# Design review: a minibinder for an actinomycete nucleotidyl transferase domain

The binder covers a mixed surface on a polymerase nucleotidyl transferase domain-containing protein from Actinomycetes: a largely hydrophobic helical patch, strands bearing charged side chains, and the adjoining loops. The 69-residue minibinder meets this surface with its own strands and loops.

Target sequence: MTMTVEGRDARVRLDAHAQGIDEVFRRYGAVNPRLFGSVACGEATSENDIDVLVDLVPGQGNDLLRIAGLTGELGGLLGCRVDVVTASILRHGIAETALADAVPL

Starting binder sequence: PGYEFLGKIEFPFSTLYIYRNKKGNIVLVYISEYALSVQIVEDDDSSGNMVVADDEDELEEILEKVLNQ

Predicted complex (target, then binder):
């Protein structure tokens, strides 16, 4: 499967900000980051829509507030639309596919 | 209605809504393309009071129950 131009651009943007992204993940206790959705499978139709799946280290604050903070800070850092999720908040209809198709960040 | 809307934080494709239910607990509602999640925050809070909806109809049912308790 050939990755779209938008998918390649998203990967380049992520790589260019790798240190900043890692710092944000450390600040919010987010580990094991993976891409999922259209960027992960190379079928992106929007160049600025990046979906990230993480695990959250337990005991470091409310999970939904941390997810919201990650979404806001990564969006600001990358200059694009970012969705951050964990497996536990995913709708059941997409959880299995998202987990199976996720690729390391 | 007995519950109170406290505010929201909006992002381009998701929103975190914040309520207080009838009992006085904070209720967080996170809505995005991938997630319809509701959490009741209690005094001894953990992530154990989170409920996930699969669609908007189920979310409405969960919210009616959670906000009115």

Every structure and binding outcome here is a prediction, with no measured affinity behind it. Each variant is built from, and compared with, the best design so far, called the incumbent.

## 1. A53W

Binder Ala53, on strand 5, only grazes target Arg91. With tryptophan there, predicted binding is weaker. The ring merely brushes target Arg91 and His92, while nearby hydrogen bonds rearrange, including loss of the one from binder Ser37 to the target's Ile89 backbone. The bulk may disturb its neighbours without adding useful packing.

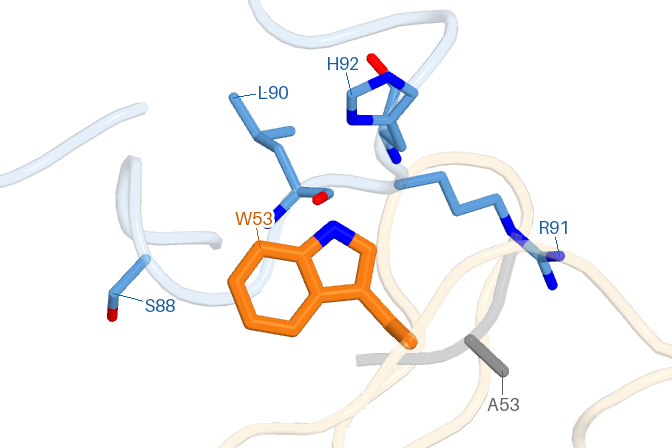
A53W beside target Arg91 and His92, with the old side chain gray, the new one orange and target residues blue. Throughout, dashed lines are the polar contacts of just the one model drawn; some don't hold up in repeat predictions, and the text doesn't count them.

## 2. S37V

On strand 4, binder Ser37 hydrogen-bonds to the backbone of target Ile89. Valine increases predicted affinity, and this variant becomes the incumbent. Val37 gives up the hydrogen bond and rests against target Leu64 and Ile89. A branched, strand-favouring hydrophobe probably suits these nonpolar neighbours better than a hydroxyl does.

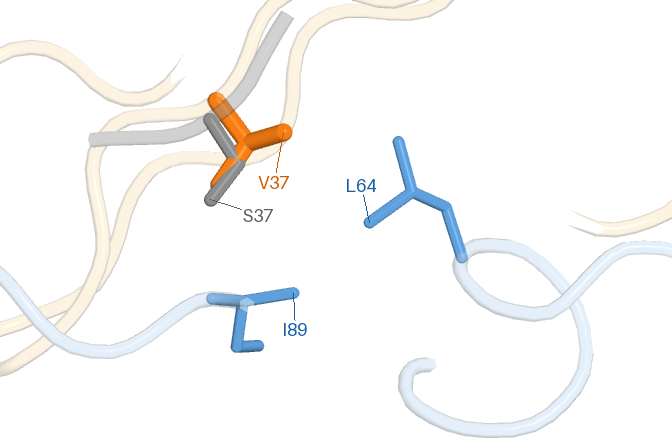
S37V with target Leu64 and Ile89.

## 3. Q39F

Binder Gln39, further along strand 4, hydrogen-bonds to target Asn62. The phenylalanine variant ranks worse. Its ring reaches target Leu64, but binder Met50 loses that residue, and binder Ser46 and Ser47 let go of target Asp63. The new packing seems a poor exchange for the polar attachments.

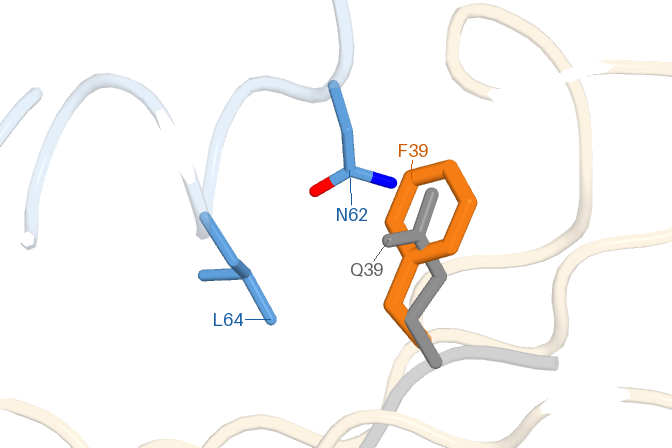
Q39F with target Asn62 and Leu64.

## 4. E33R/A53W

Binder loop residue Glu33 forms a salt bridge with target Arg81 and a backbone hydrogen bond to Arg91, but lies near the like-charged Asp83. Binder Ala53 skims target Arg91. Changing both leaves predicted binding about the same, so the incumbent stays.

Arg33 pairs with target Asp51 and Asp83, while Trp53 remains peripheral. Better charge matching may offset a cost from tryptophan, though E33R is not tested alone.

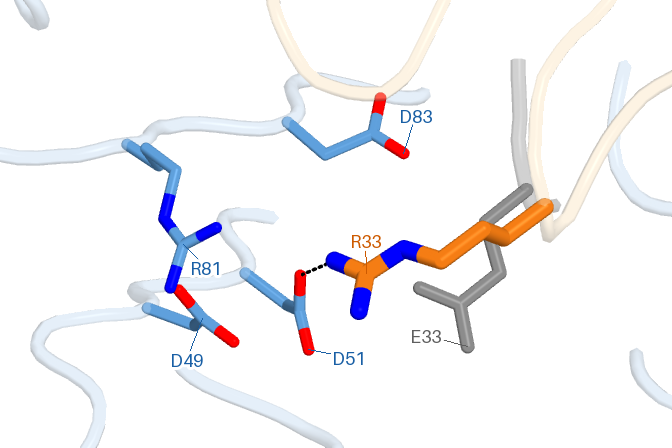
E33R among target Asp49, Asp51, Arg81 and Asp83.

## 5. L16F

From strand 2, binder Leu16 makes only glancing contact with target Leu65 and Ala68. Phenylalanine ranks about level and is not kept. It packs against target Leu64, Ile67 and Ala68, but binder Tyr30 loses its contact with Ile67, suggesting that packing is mostly redistributed.

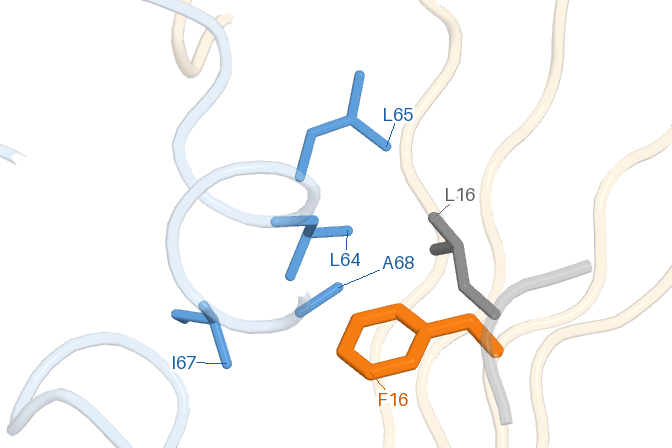
L16F with target Leu64, Leu65, Ile67 and Ala68.

## 6. F13Y/V52I

Binder Phe13, in a loop, lies against target Arg81, and binder Val52, on strand 5, against target Ile89. Predicted affinity is essentially unchanged, and neither change is carried forward. Both replacements keep the same partners, as might be expected of such conservative substitutions.

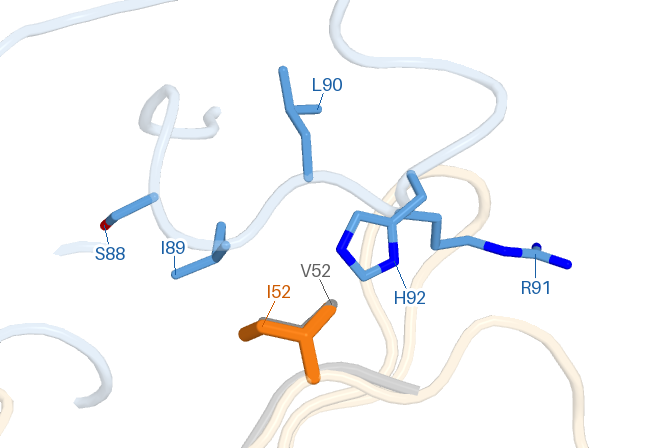
V52I beside the target segment from Ser88 to His92.

## 7. S46P

The backbone of binder loop residue Ser46 hydrogen-bonds to target Asn62 and to the backbone of Asp63. With proline the ranking hardly moves, and the incumbent stands. Pro46, which has no amide hydrogen, keeps only the Asn62 bond. A new hydrogen bond from binder Ser47 to target Asp63 may compensate.

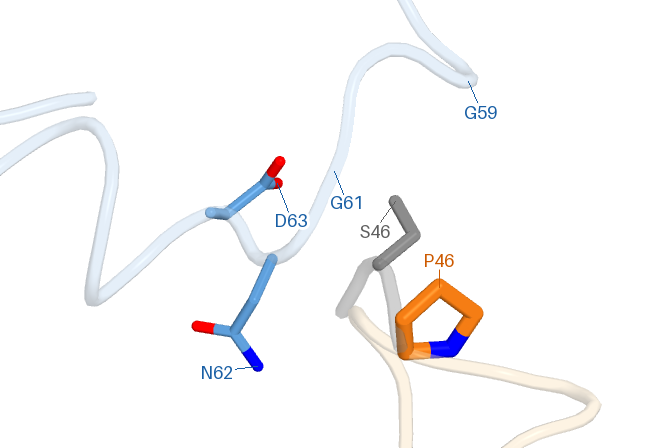
S46P near target Gly61, Asn62 and Asp63.

## 8. S47Y

In the same loop, binder Ser47 sits against target Asp63. The tyrosine variant is expected to be a weaker binder. Tyr47 finds no lasting partner on the target, and the backbone bond from binder Ser46 to Asp63 disappears. The ring is perhaps too large for this close approach.

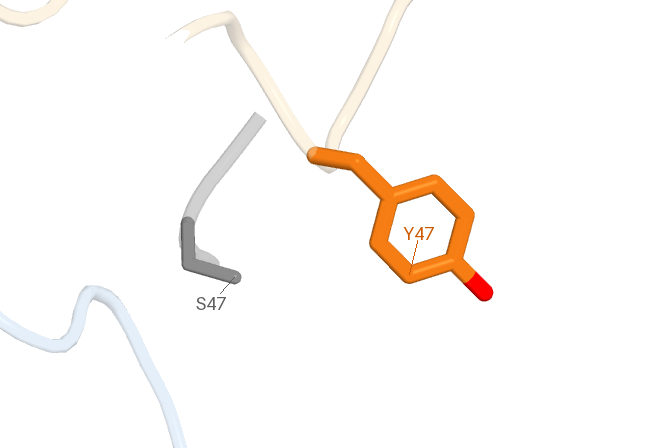
S47Y, with the old binder overlaid on the new pose and no target residue near enough to draw.

## 9. S14H

Binder Ser14, on strand 2, lightly touches target Thr71. Histidine makes no appreciable difference to predicted binding and is not adopted. It packs against target Ala68 and Thr71 and hydrogen-bonds to the Ala68 backbone. The contacts do not explain why this brings no gain.

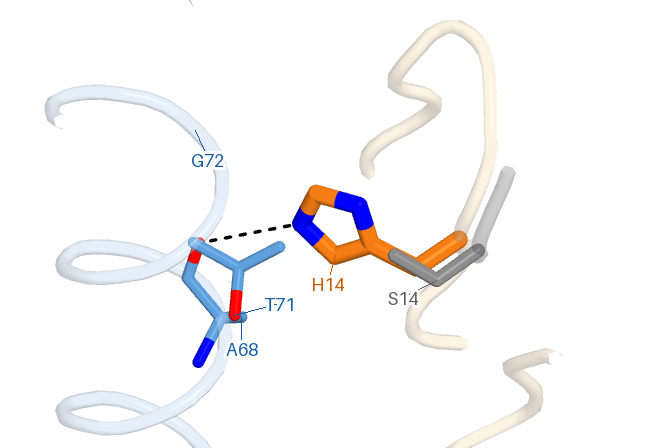
S14H with target Ala68, Thr71 and Gly72.

## 10. F13S/V41Y

Both changes fall in binder loops, where Phe13 leans on target Arg81 and Val41 just reaches target Asn62. The modelled interface improves, and the pair is carried forward.

Ser13 hydrogen-bonds to target Asp49, Tyr41 packs against target Asn62, and binder Pro12 takes over the contact with Arg81. Either the polar bond or the fuller packing could be responsible, since neither change is isolated.

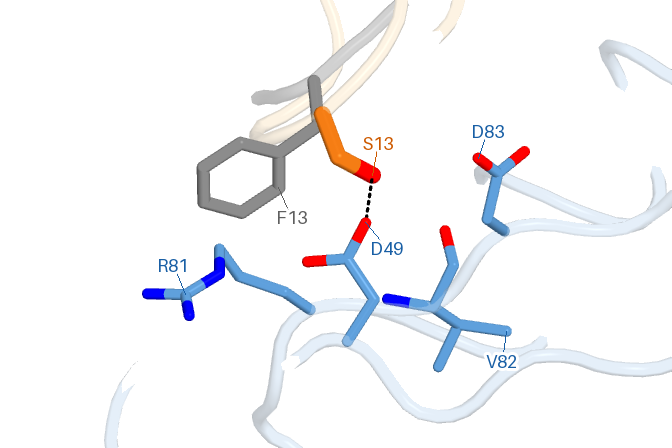
F13S with target Asp49, Arg81 and Asp83.

## 11. F11Y/Q39Y

Binder Phe11, on strand 1, covers target Ala68, Thr71 and Gly72, while binder Gln39 hydrogen-bonds to target Asn62. With tyrosine at both positions, predicted affinity decreases sharply.

Tyr11 loses target Thr71, and binder Leu28 loses target Leu64. Tyr39 packs against Asn62, with which binder Tyr41 now hydrogen-bonds instead of packing. A hydroxyl may fit poorly against the helix, and the earlier Q39F result suggests that position 39 disfavours rings, but the two effects cannot be separated.

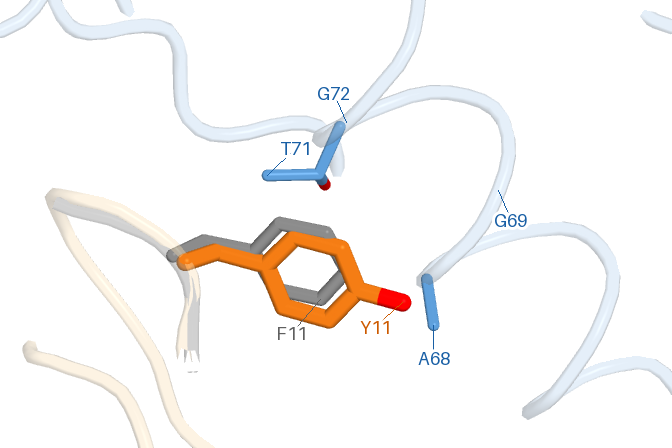
F11Y against target Ala68, Thr71 and Gly72.

## 12. V52A

Binder Val52 packs against target Ile89. Trimming it to alanine weakens predicted binding. Ala52 scarcely reaches target Ser88 and Ile89. Given that isoleucine is tolerated in F13Y/V52I, the position appears to need enough aliphatic bulk to meet Ile89.

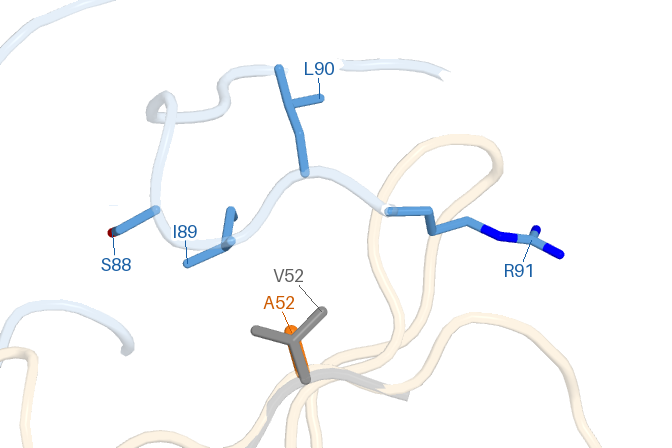
V52A with target Ser88, Ile89, Leu90 and Arg91.

## 13. D54S

Binder loop residue Asp54 packs against target His92 and hydrogen-bonds to its side chain and backbone, while its own backbone bonds to target Arg91. Serine ranks on a par with the incumbent, which is retained. Only the Arg91 bond survives, so the His92 contacts probably contribute little net benefit.

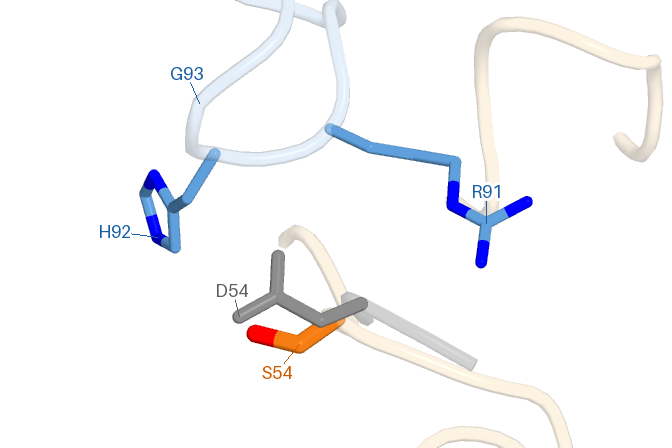
D54S beside target Arg91, His92 and Gly93.

## 14. A35Q

Binder Ala35, on strand 4, rests on target Ile89. With glutamine, the modelled interface deteriorates. Gln35 nevertheless hydrogen-bonds to the backbone of target Val84 and Thr86 and packs against Val85, Ile89 and Leu90, while binder Asp54 stops packing on target His92. These contacts do not readily explain the result, although burying a larger polar group may be costly.

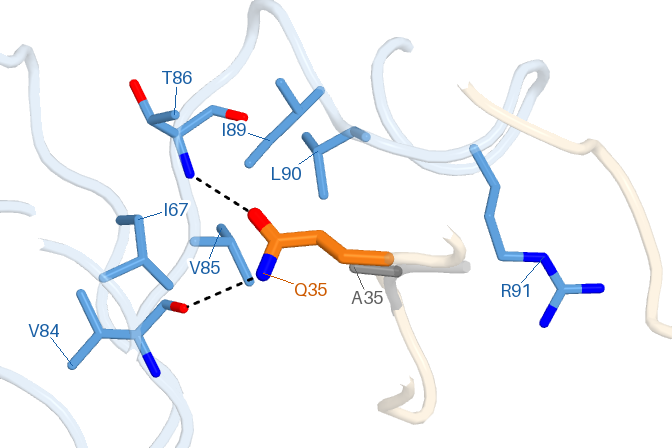
A35Q among target Val84, Val85, Thr86, Ile89 and Leu90.

## 15. E56L

Glu56, in the binder's helix, has only marginal contact with target Arg91. Predicted affinity holds roughly steady with leucine, and the change is left out. Leu56 makes no persistent target contact, so the position seems to lie outside the working interface.

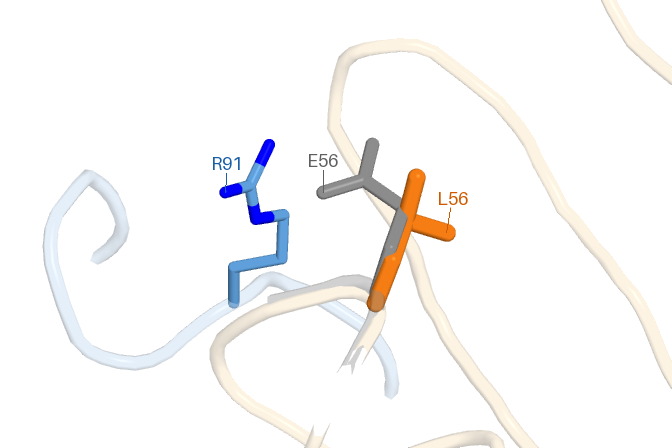
E56L near target Arg91.

## 16. Y30K

In the incumbent, Tyr30 on strand 3 packs against target Leu64, Ile67 and Ala68 and hydrogen-bonds to Thr71. The lysine variant is expected to be a stronger binder and becomes the incumbent.

Lys30 runs along target Leu64, Ile67 and Ile89, forms a salt bridge with Asp83 and hydrogen-bonds to the Val84 backbone. Its hydrocarbon stem and charged tip plausibly suit this boundary between nonpolar and acidic surfaces. That apparently outweighs the hydrogen bonds lost from binder Ser13 and Tyr34 to target Asp49 and Asp51, respectively.

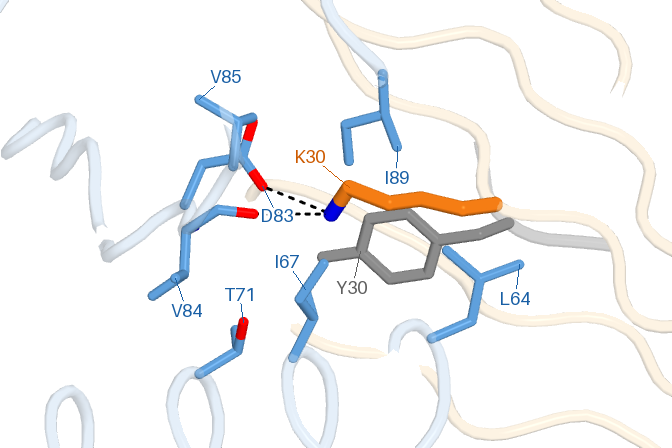
Y30K with target Leu64, Ile67, Asp83, Val84 and Ile89.

## 17. S32Y/Y34N

Binder Ser32, on strand 3, hydrogen-bonds to target Asp83. In the following loop, binder Tyr34 packs against target Phe36, Asp51 and Ile94 and shares a backbone hydrogen bond with Arg91. Predicted binding is far weaker with both changed.

Tyr32 meets target Val85, but Asn34 only brushes target Ile94. Binder Lys30 loses target Ile67 and Val84, and binder Ser46 loses its bond to target Asp63. Removing an aromatic anchor, crowding the lysine, or both could account for the drop.

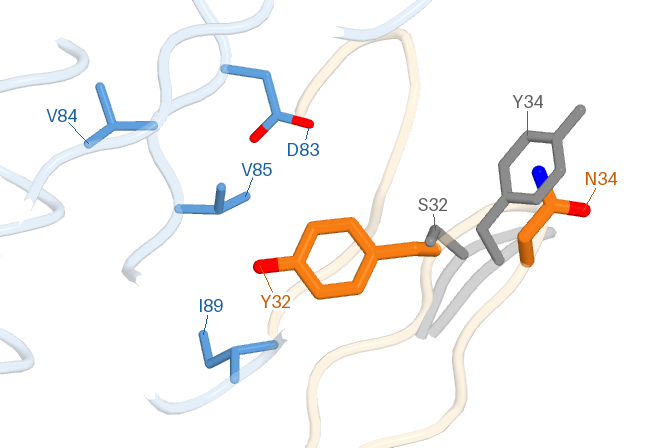
S32Y/Y34N near target Asp83, Val84, Val85 and Ile89, with the old binder overlaid on the new pose.

## The final design and what the target favours

The best design overall is variant 16, which carries F13S/Y30K/S37V/V41Y. It ranks far better than the start, and its interface is predicted with confidence.

Final binder sequence: PGYEFLGKIEFPSSTLYIYRNKKGNIVLVKISEYALVVQIYEDDDSSGNMVVADDEDELEEILEKVLNQ

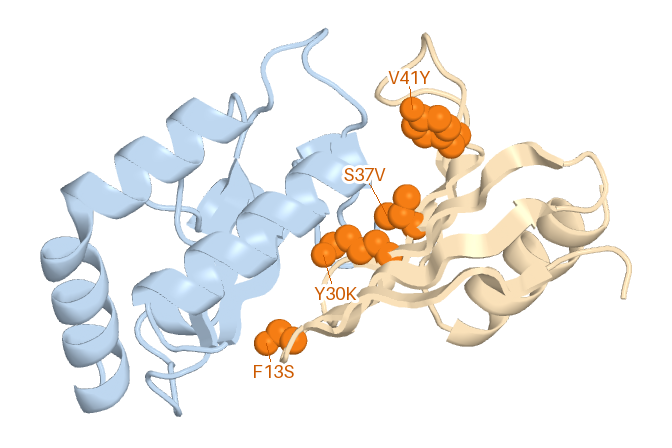
The final complex, with the target pale blue, the binder pale orange and side chains that differ from the start as orange spheres.

The predictions favour a hydrophobic centre over target Leu64 and Ile89, with valine at binder position 37, valine or isoleucine at 52 and a small alanine at 35, supported by Leu28 and Met50. Where that patch meets target Asp83, they favour lysine at binder position 30, with Ser32 bonding alongside.

Binder Phe11 covers the target helix, and binder Tyr34 reaches target Phe36 and Ile94. Both rings look worth keeping, though the evidence comes from paired changes, as it does for Ser13 and Tyr41. Near target Asn62 and Asp63, the models prefer polar glutamine at binder position 39 and compact serine at 47.

The predictions argue against aromatic rings at binder positions 39 and 47, glutamine at 35, alanine at 52 and tryptophan alone at 53. Extra contacts, as at binder positions 14, 16 and 35, do not by themselves raise predicted affinity, so each side chain is best matched to the size and polarity of the surface it faces.